Mutations in a minibinder against the Lactococcus arginine repressor

An arginine on an exposed strand stood out in the binding site on the target, the arginine repressor from Lactococcus. Its backbone paired with a strand of the 72-residue binder, while phenylalanine and glutamate side chains from the binder's first helix lay against it.

Target sequence: MKRDKRLEIIKEIVTNNKISTQEELQSLLLERGVEVTQATLSRDIRKLNIIKKRDKGESFYSFLTSGNSKINSDLQLYFYNFVISAKSVGALVVIRTKLGEADVLANALDDERDSRTDILGTIAGADTLLVICASEKAANILTAEIKYILLG

Starting binder sequence: SEESEEELREKKEEFRADKIGFALGEEFEKKHPKKPFTLIQEGTEFFVELEGNIYYFENVEQLRAFLEEASQ

Computed backbone of the complex, before any changes:
């Protein structure tokens, strides 16, 4: 079975069914004539950015969708393309970037800062962007938003 | 085999995170049946969508601490 065809079938199954276990997904694949090991299936799930979600009392595999991000879609593309990692420490968010891109991200965040109360300022180095937040909670939320974008 | 003790360890950690994390989520939902609540697992990491915010946790211990605080 070609990998691309297998991935298409996995997408179809996850889109059309609420599947709670890898074993269940493997069984549905077998019904479609697709025989895969659990190890291969785990890699396919990761490749497809399929996550496991609990919502309204049910647990199931799903595709990652837009969350409640306060970061606009243009800035999300900047984060996706240029951010390597993000971590909060107290009221600070430390963002590692591709070399030379921290100032671009800082400028893009500054454009949004006037409409936000959670970001007080930024300091950009060559590959590191320090975001100074209004609170530890604000830093945690911003870090979560960035990490969520990096999953997409 | 060549994939490895490391891959097996990672899979076991993900399985534990799944079991504990989704049990915690179920417990939270029982205590707060009218609060919109979404739990997302990726590997051993978690996100929670609650009250219009998204939260991130490196592991199930951080998730537990958050959910206990949010239940108060």
């Amino acid at each position: 079975m070609k990998r691309d065809k297998r991935l298409e079938i996995i997408k179809e199954i996850v889109t059309n069914n609420k599947i709670s276990t890898q074993e269940e997904l493997q069984s549905l694949l077998l019904e479609r004539g697709v025989e895969v090991t659990q190890a291969t299936l785990s890699r396919d799930i990761r490749k497809l950015n399929i996550i496991k979600k609990r919502d309204k009392g049910e647990s199931f595999y799903s595709f990652l969708t837009s969350g409640n991000s306060k970061i606009n879609s243009d800035l999300q593309l900047y984060f996706y393309n240029f951010v390597i990692s993000a971590k909060s420490v107290g009221a600070l968010v430390v963002i590692r970037t591709k070399l030379g891109e921290a100032d671009v991200l800082a400028n893009a965040l500054d454009d949004e800062r006037d409409s936000r109360t959670d970001i007080l300022g930024t300091i950009a180095g060559a590959d590191t962007l320090l975001v100074i937040c209004a609170s530890e909670k604000a830093a945690n939320i911003l870090t979560a938003e960035i990490k969520y974008i990096l999953l997409g | 085999s060549e994939e490895s003790e490391e891959e097996l360890r990672e899979k076991k950690e993900e399985f534990r995170a799944d079991k504990i994390g989704f049990a915690l989520g179920e417990e939270f939902e029982k205590k707060h049946p009218k609060k919109p609540f979404t739990l997302i697992q990726e590997g051993t990491e978690f996100f929670v969508e609650l009250e219009g915010n998204i939260y991130y946790f490196e592991n199930v211990e951080q998730l537990r601490a958050f959910l206990e605080e949010a239940s108060q």

That arginine was Arg54, in a target strand that also included Ile51, Lys52 and Lys53. Nearby, a target helix presented Ile141, Ala144, Lys147, Tyr148 and Leu151 to the binder's sheet. All structures and binding effects described here were predicted by computation, and none is an experimental result. Each variant carried one mutation in the parent, meaning the best binder up to that point, and was compared with that parent.

Variant 1. Binder Lys11, in the first helix, was mutated to Ile. The lysine had only grazed target Gln38. Computed binding went up sharply. The isoleucine rested against target Ala39 and Ser42, and farther away binder Phe47 gained contact with target Ala144 and binder Tyr56 made a backbone hydrogen bond to target Asn140. A compact nonpolar side chain probably covered the small alanine and serine better than a flexible, charged one could. This variant became the parent.

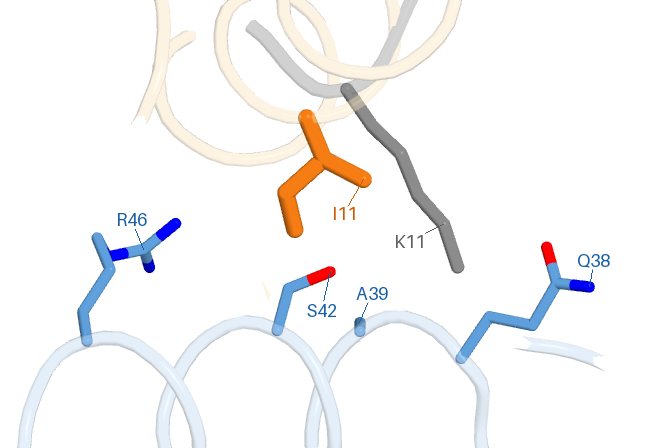
Lys11 to Ile, with the old side chain in gray, the new one in orange, and target Gln38, Ala39, Ser42 and Arg46 in blue. Dashes in these pictures mark polar contacts in a single prediction; the text follows the consensus of the predictions, so the two can differ.

Variant 2. Leu39 to Asp changed a residue in the binder's first strand whose backbone was hydrogen-bonded to that of target Arg54. The modelled interaction got much weaker, and the mutation was dropped. No reliable placement of the binder emerged, so there were no new contacts to examine. Aspartate is a poor strand former, and putting its charge in place of a nonpolar group may have unsettled the strand that paired with the target.

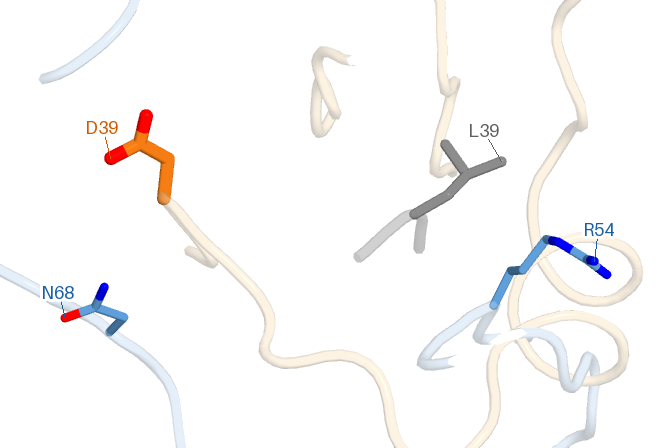
Leu39 to Asp, with the variant laid onto the parent's pose beside target Arg54 and Asn68.

Variant 3. In the binder's first helix, Asp18 was mutated to Trp. The aspartate had lain against target Lys52 and formed a salt bridge with it. The mutation was computed to be strongly unfavorable, and the arrangement of the complex became uncertain. Loss of the charge pair, the bulk of the indole ring, or both could have been responsible.

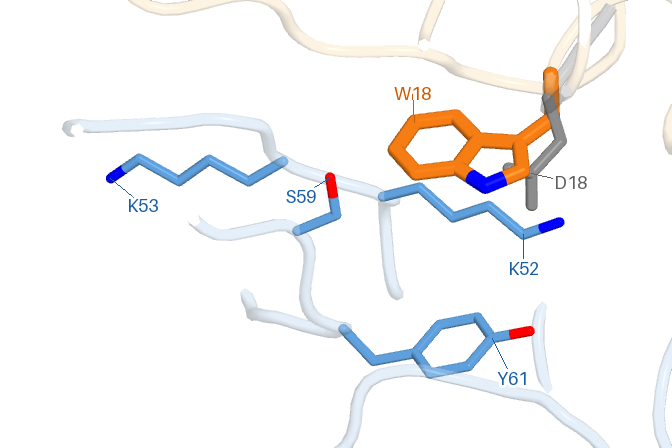
Asp18 to Trp, shown with target Lys52, Lys53, Ser59 and Tyr61.

Variant 4. Phe47 to Met altered the binder's second strand, where the ring had sat against Ala144, Lys147, Tyr148 and Leu151 of the target helix. Computed binding went down steeply, and the binder could not be placed with confidence. Methionine is also nonpolar, which suggested that this patch needed the flat, rigid shape of the ring as well as its hydrophobicity.

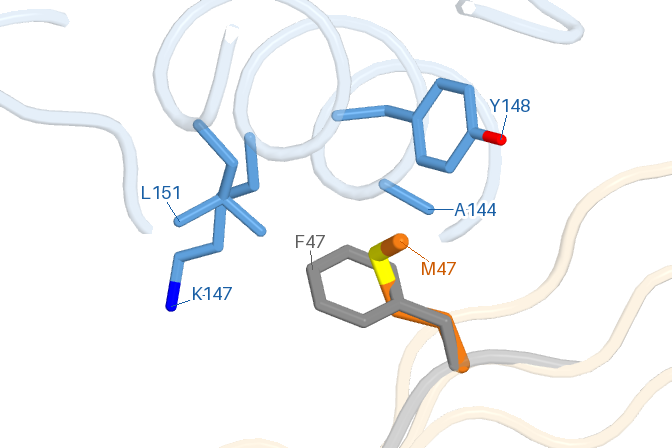
Phe47 to Met, shown with target Ala144, Lys147, Tyr148 and Leu151.

Variant 5. Binder Phe22, which lay across target Lys52, Lys53 and Arg54 from the first helix, was mutated to Gln. The modelled interaction stayed about the same, and the parent was kept. The glutamine hydrogen-bonded to target Arg54 and Ser59. Binder Glu3 gained a hydrogen bond to target Thr37, and binder Leu39 came against Arg54, while binder Glu26 lost its packing on Arg54 and binder Thr38 lost its hold on target Asp55. The new contacts appeared to roughly offset the lost ones.

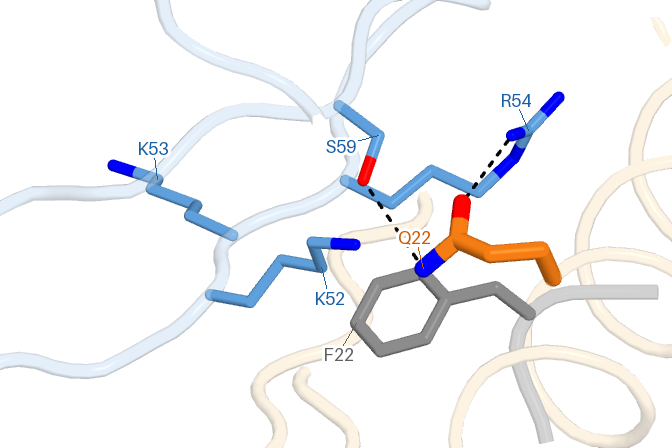
Phe22 to Gln, shown with target Lys52, Lys53, Arg54 and Ser59.

Variant 6. Asn53 to Pro was made in the binder's third strand. The asparagine had hydrogen-bonded to target Lys70 and touched target Ile141. Computed binding was essentially unchanged, so the mutation was not carried forward. Proline kept the contact with Ile141 and gave up the hydrogen bond. That bond probably contributed little, as is common for polar contacts that compete with water.

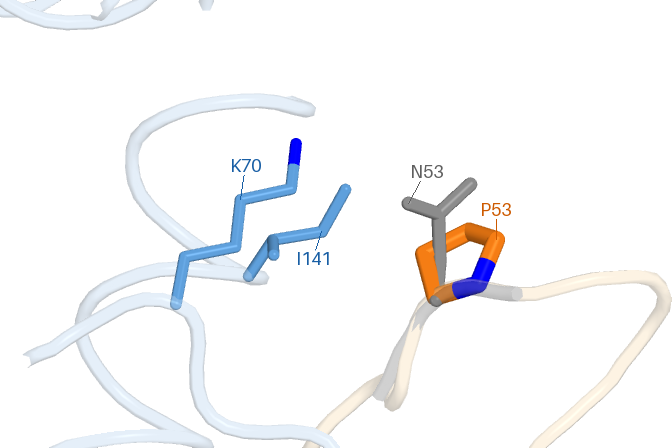
Asn53 to Pro, beside target Lys70 and Ile141.

Variant 7. Also in the third strand, binder Tyr56 was mutated to Arg. The tyrosine had rested on target Ala144 and Lys147, with a backbone hydrogen bond to target Asn140. The modelled interaction got far weaker. The binder shifted on the target, and the arginine hydrogen-bonded to the backbone of target Tyr80 while pairing its own backbone with target Ile84 and lying against that residue. Binder Glu29, Ile40 and Glu42 lost their respective contacts with target Gly57, Tyr148 and Leu151. The aromatic ring may have helped seat the sheet on the target helix, and the contacts gained in the new position evidently did not compensate.

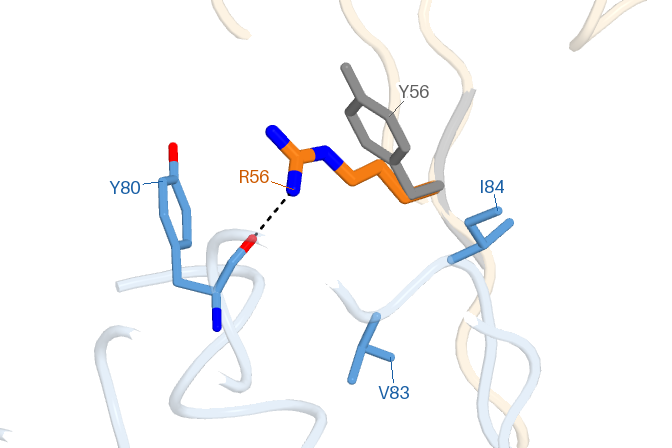
Tyr56 to Arg, with the parent binder laid onto the new pose near target Tyr80, Val83 and Ile84.

Variant 8. Glu26 to Gln replaced an acid with its amide in the binder's first helix, where the glutamate had lain against target Arg54. This was computed to be highly unfavorable. The glutamine still touched Arg54, so the contacts did not explain the result. Attraction between a negative charge and this basic stretch of the target might have mattered even without a salt bridge.

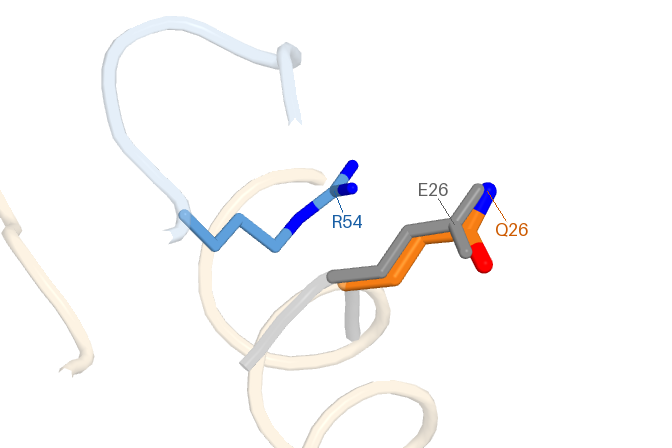
Glu26 to Gln, beside target Arg54.

Variant 9. Binder Phe47, in contact with target Ala144, Lys147, Tyr148 and Leu151, was mutated to Trp. Computed binding went down, though less than it had with methionine. The tryptophan kept all those neighbors and added a hydrogen bond to the backbone of Ala144. An aromatic ring seemed to preserve the packing, but the larger indole probably fitted less comfortably, and the extra bond did not make up for it.

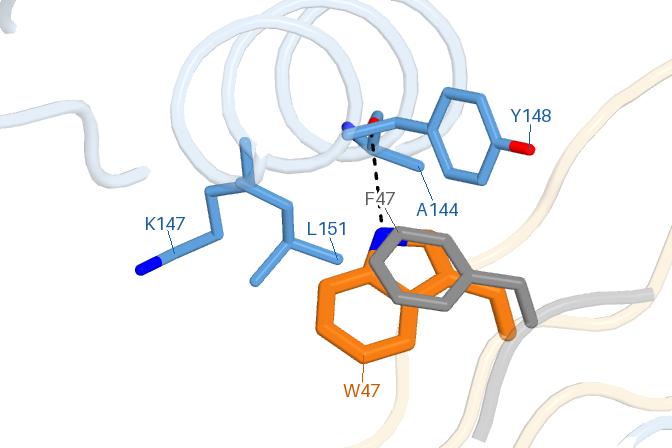
Phe47 to Trp, shown with target Ala144, Lys147, Tyr148 and Leu151.

Variant 10. Leu39 to Ile exchanged one isomer for another at the binder position that paired with the backbone of target Arg54. The modelled interaction held about level, and the parent stayed. The isoleucine retained the backbone bond and also leaned on Arg54. Binder Ile40 gained contact with target Lys53, while binder Glu29 lost its hydrogen bond to the backbone of target Gly57. A strand-friendly aliphatic residue of the same size apparently served as well as leucine.

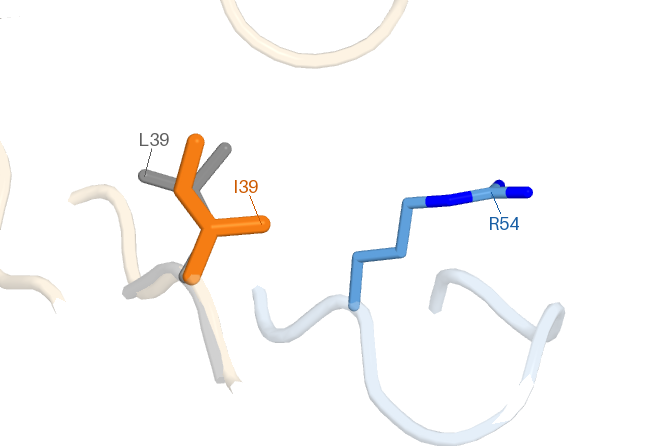
Leu39 to Ile, beside target Arg54.

Variant 11. Phe47 to Pro was made in the binder's second strand, opposite target Ala144, Lys147, Tyr148 and Leu151, which the ring had touched. Computed binding went down by a wide margin, and no dependable structure of the complex was obtained. Proline lacks both the aromatic surface and the backbone amide hydrogen used in sheet pairing, so it may have damaged the binder's sheet along with the interface.

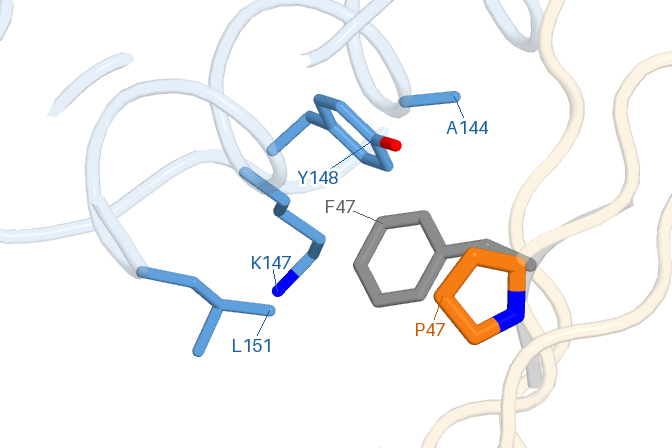
Phe47 to Pro, with the variant laid onto the parent's pose beside target Ala144, Lys147, Tyr148 and Leu151.

Variant 12. Binder Ile54, a third-strand residue touching target Ala144 and Tyr148, was mutated to Ala. The modelled interaction got weaker. The alanine reached only Tyr148. Binder Phe47 also lost contact with Ala144, and binder Asn53 lost its hydrogen bond to target Lys70, although binder Ile40 gained contact with target Lys53. The shorter side chain probably left the sheet more loosely fitted to the target helix.

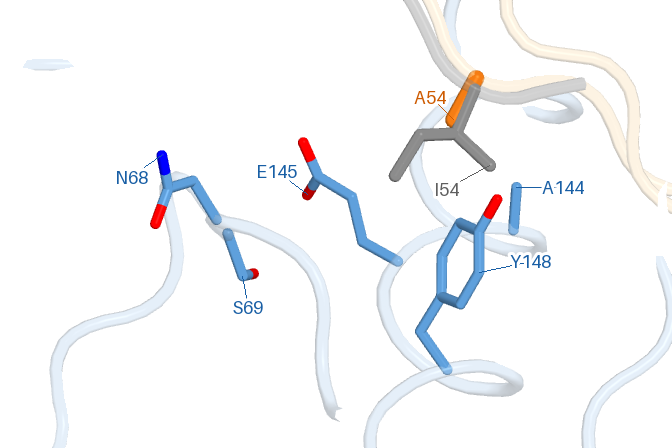
Ile54 to Ala, shown with target Asn68, Ser69, Ala144, Glu145 and Tyr148.

Variant 13. Glu42 to His changed the binder's first strand at a point where the glutamate had touched target Ile51 and Leu151. The mutation was computed to be strongly favorable. The histidine touched the same residues, while binder Thr38 lost its packing against target Asp55 and binder Tyr56 lost its backbone bond to target Asn140. The contacts alone therefore did not account for the gain. A plausible reason was that a largely neutral ring cost less to bury against nonpolar side chains than a carboxylate did. This variant, carrying Ile11 and His42, became the parent.

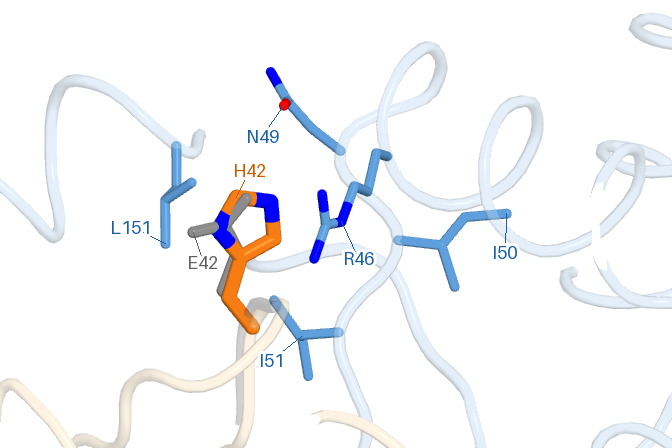
Glu42 to His, shown with target Arg46, Asn49, Ile50, Ile51 and Leu151.

Variant 14. Near the beginning of the binder's first helix, Glu7 was mutated to Asp. The glutamate had formed a salt bridge with target Arg43. Computed binding hardly moved, and the parent was retained. The shorter aspartate made no consistent contact with the target, and binder Ile54 lost touch with target Glu145. The salt bridge seemed dispensable, perhaps because binder Glu3 also paired with Arg43.

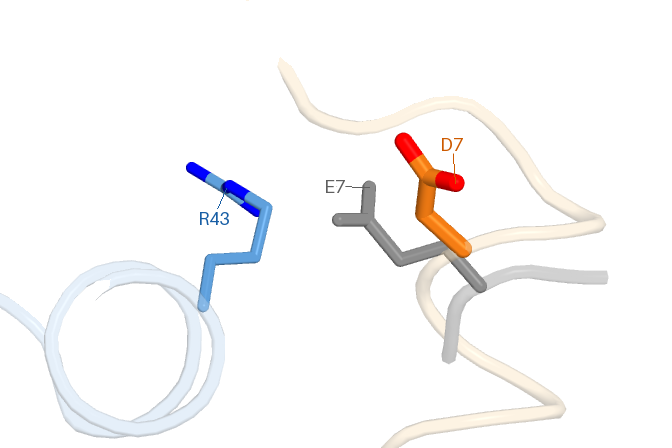
Glu7 to Asp, shown with target Arg43.

Variant 15. Leu39 to Phe put an aromatic ring on the binder's first strand, where leucine had shared a backbone hydrogen bond with target Arg54. The modelled interaction became much weaker. The backbone bond survived, and the phenylalanine lay against Arg54. Binder Phe22 and Ile40 gained contacts with target Ser59 and Lys53, respectively, while binder Glu49 lost its hydrogen bond to target Tyr148. These changes did not clearly explain so large a drop. Taken with the aspartate and isoleucine variants, the result suggested a need for a medium-sized aliphatic side chain.

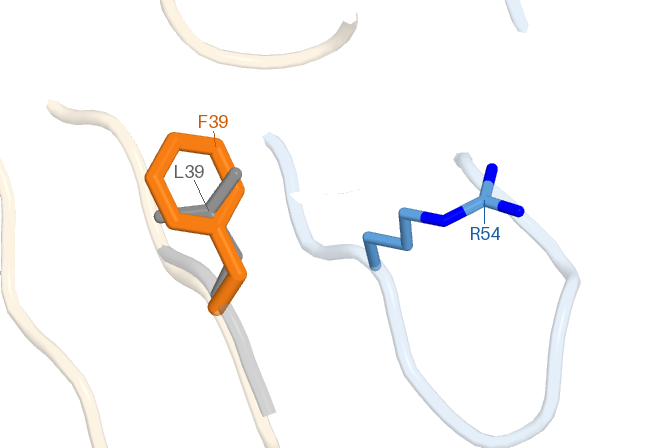
Leu39 to Phe, beside target Arg54.

Variant 16. Binder Glu10, which formed a salt bridge from the first helix to target Arg46, was mutated to Trp. The change was computed to be roughly neutral and was not kept. The tryptophan lay against Arg46. Binder Glu14 traded its salt bridge with Arg46 for a hydrogen bond to target Ser42, binder Glu3 lost its salt bridge with target Arg43, and binder Tyr56 regained its backbone bond to target Asn140. Aromatic rings often associate well with arginine, which may have helped balance the lost charge pairs.

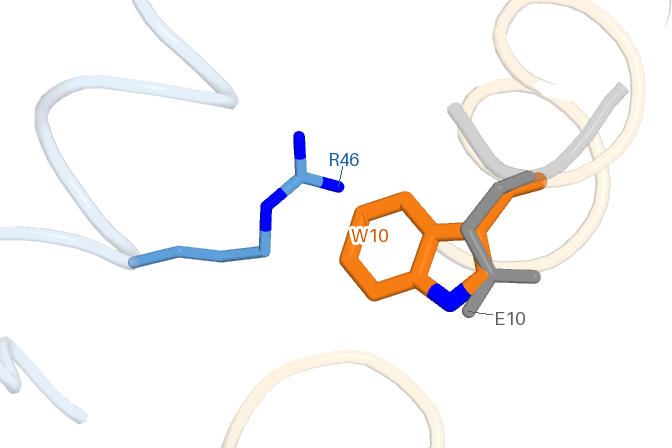
Glu10 to Trp, beside target Arg46.

The best design overall was variant 13, which combined Lys11 to Ile with Glu42 to His. Its computed binding was far stronger than that of the starting binder, and its interface was predicted with confidence.

Final binder sequence: SEESEEELREIKEEFRADKIGFALGEEFEKKHPKKPFTLIQHGTEFFVELEGNIYYFENVEQLRAFLEEASQ

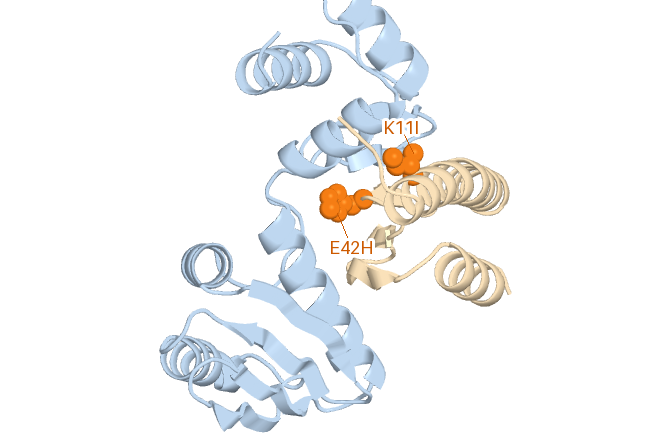
The whole final complex, with the target in pale blue, the binder in pale orange, and binder Ile11 and His42 as orange spheres.

The predictions favored a binder that paired its first strand with the target's, through the backbones of binder Leu39 and Gln41, and laid nonpolar side chains on the helix around target Tyr148. Binder position 39 accepted Leu or Ile, but neither Asp nor Phe. Facing that helix, Phe did best of the residues tried at binder position 47, Ile outdid Ala at 54, and Tyr outdid Arg at 56. Both gains in computed binding came from replacing a charged residue near uncharged target surface, with Ile11 against target Ala39 and Ser42, and His42 against target Ile51 and Leu151.

Opposite target Lys52 and Arg54, the predictions favored keeping the binder's acids, Asp18 and Glu26. Binder positions 7, 10, 22 and 53 each tolerated the one substitution tried. By these predictions, the changes to avoid were replacing those acids, putting a charge or a bulky ring at position 39, and shrinking, enlarging or charging the nonpolar side chains that met the target helix.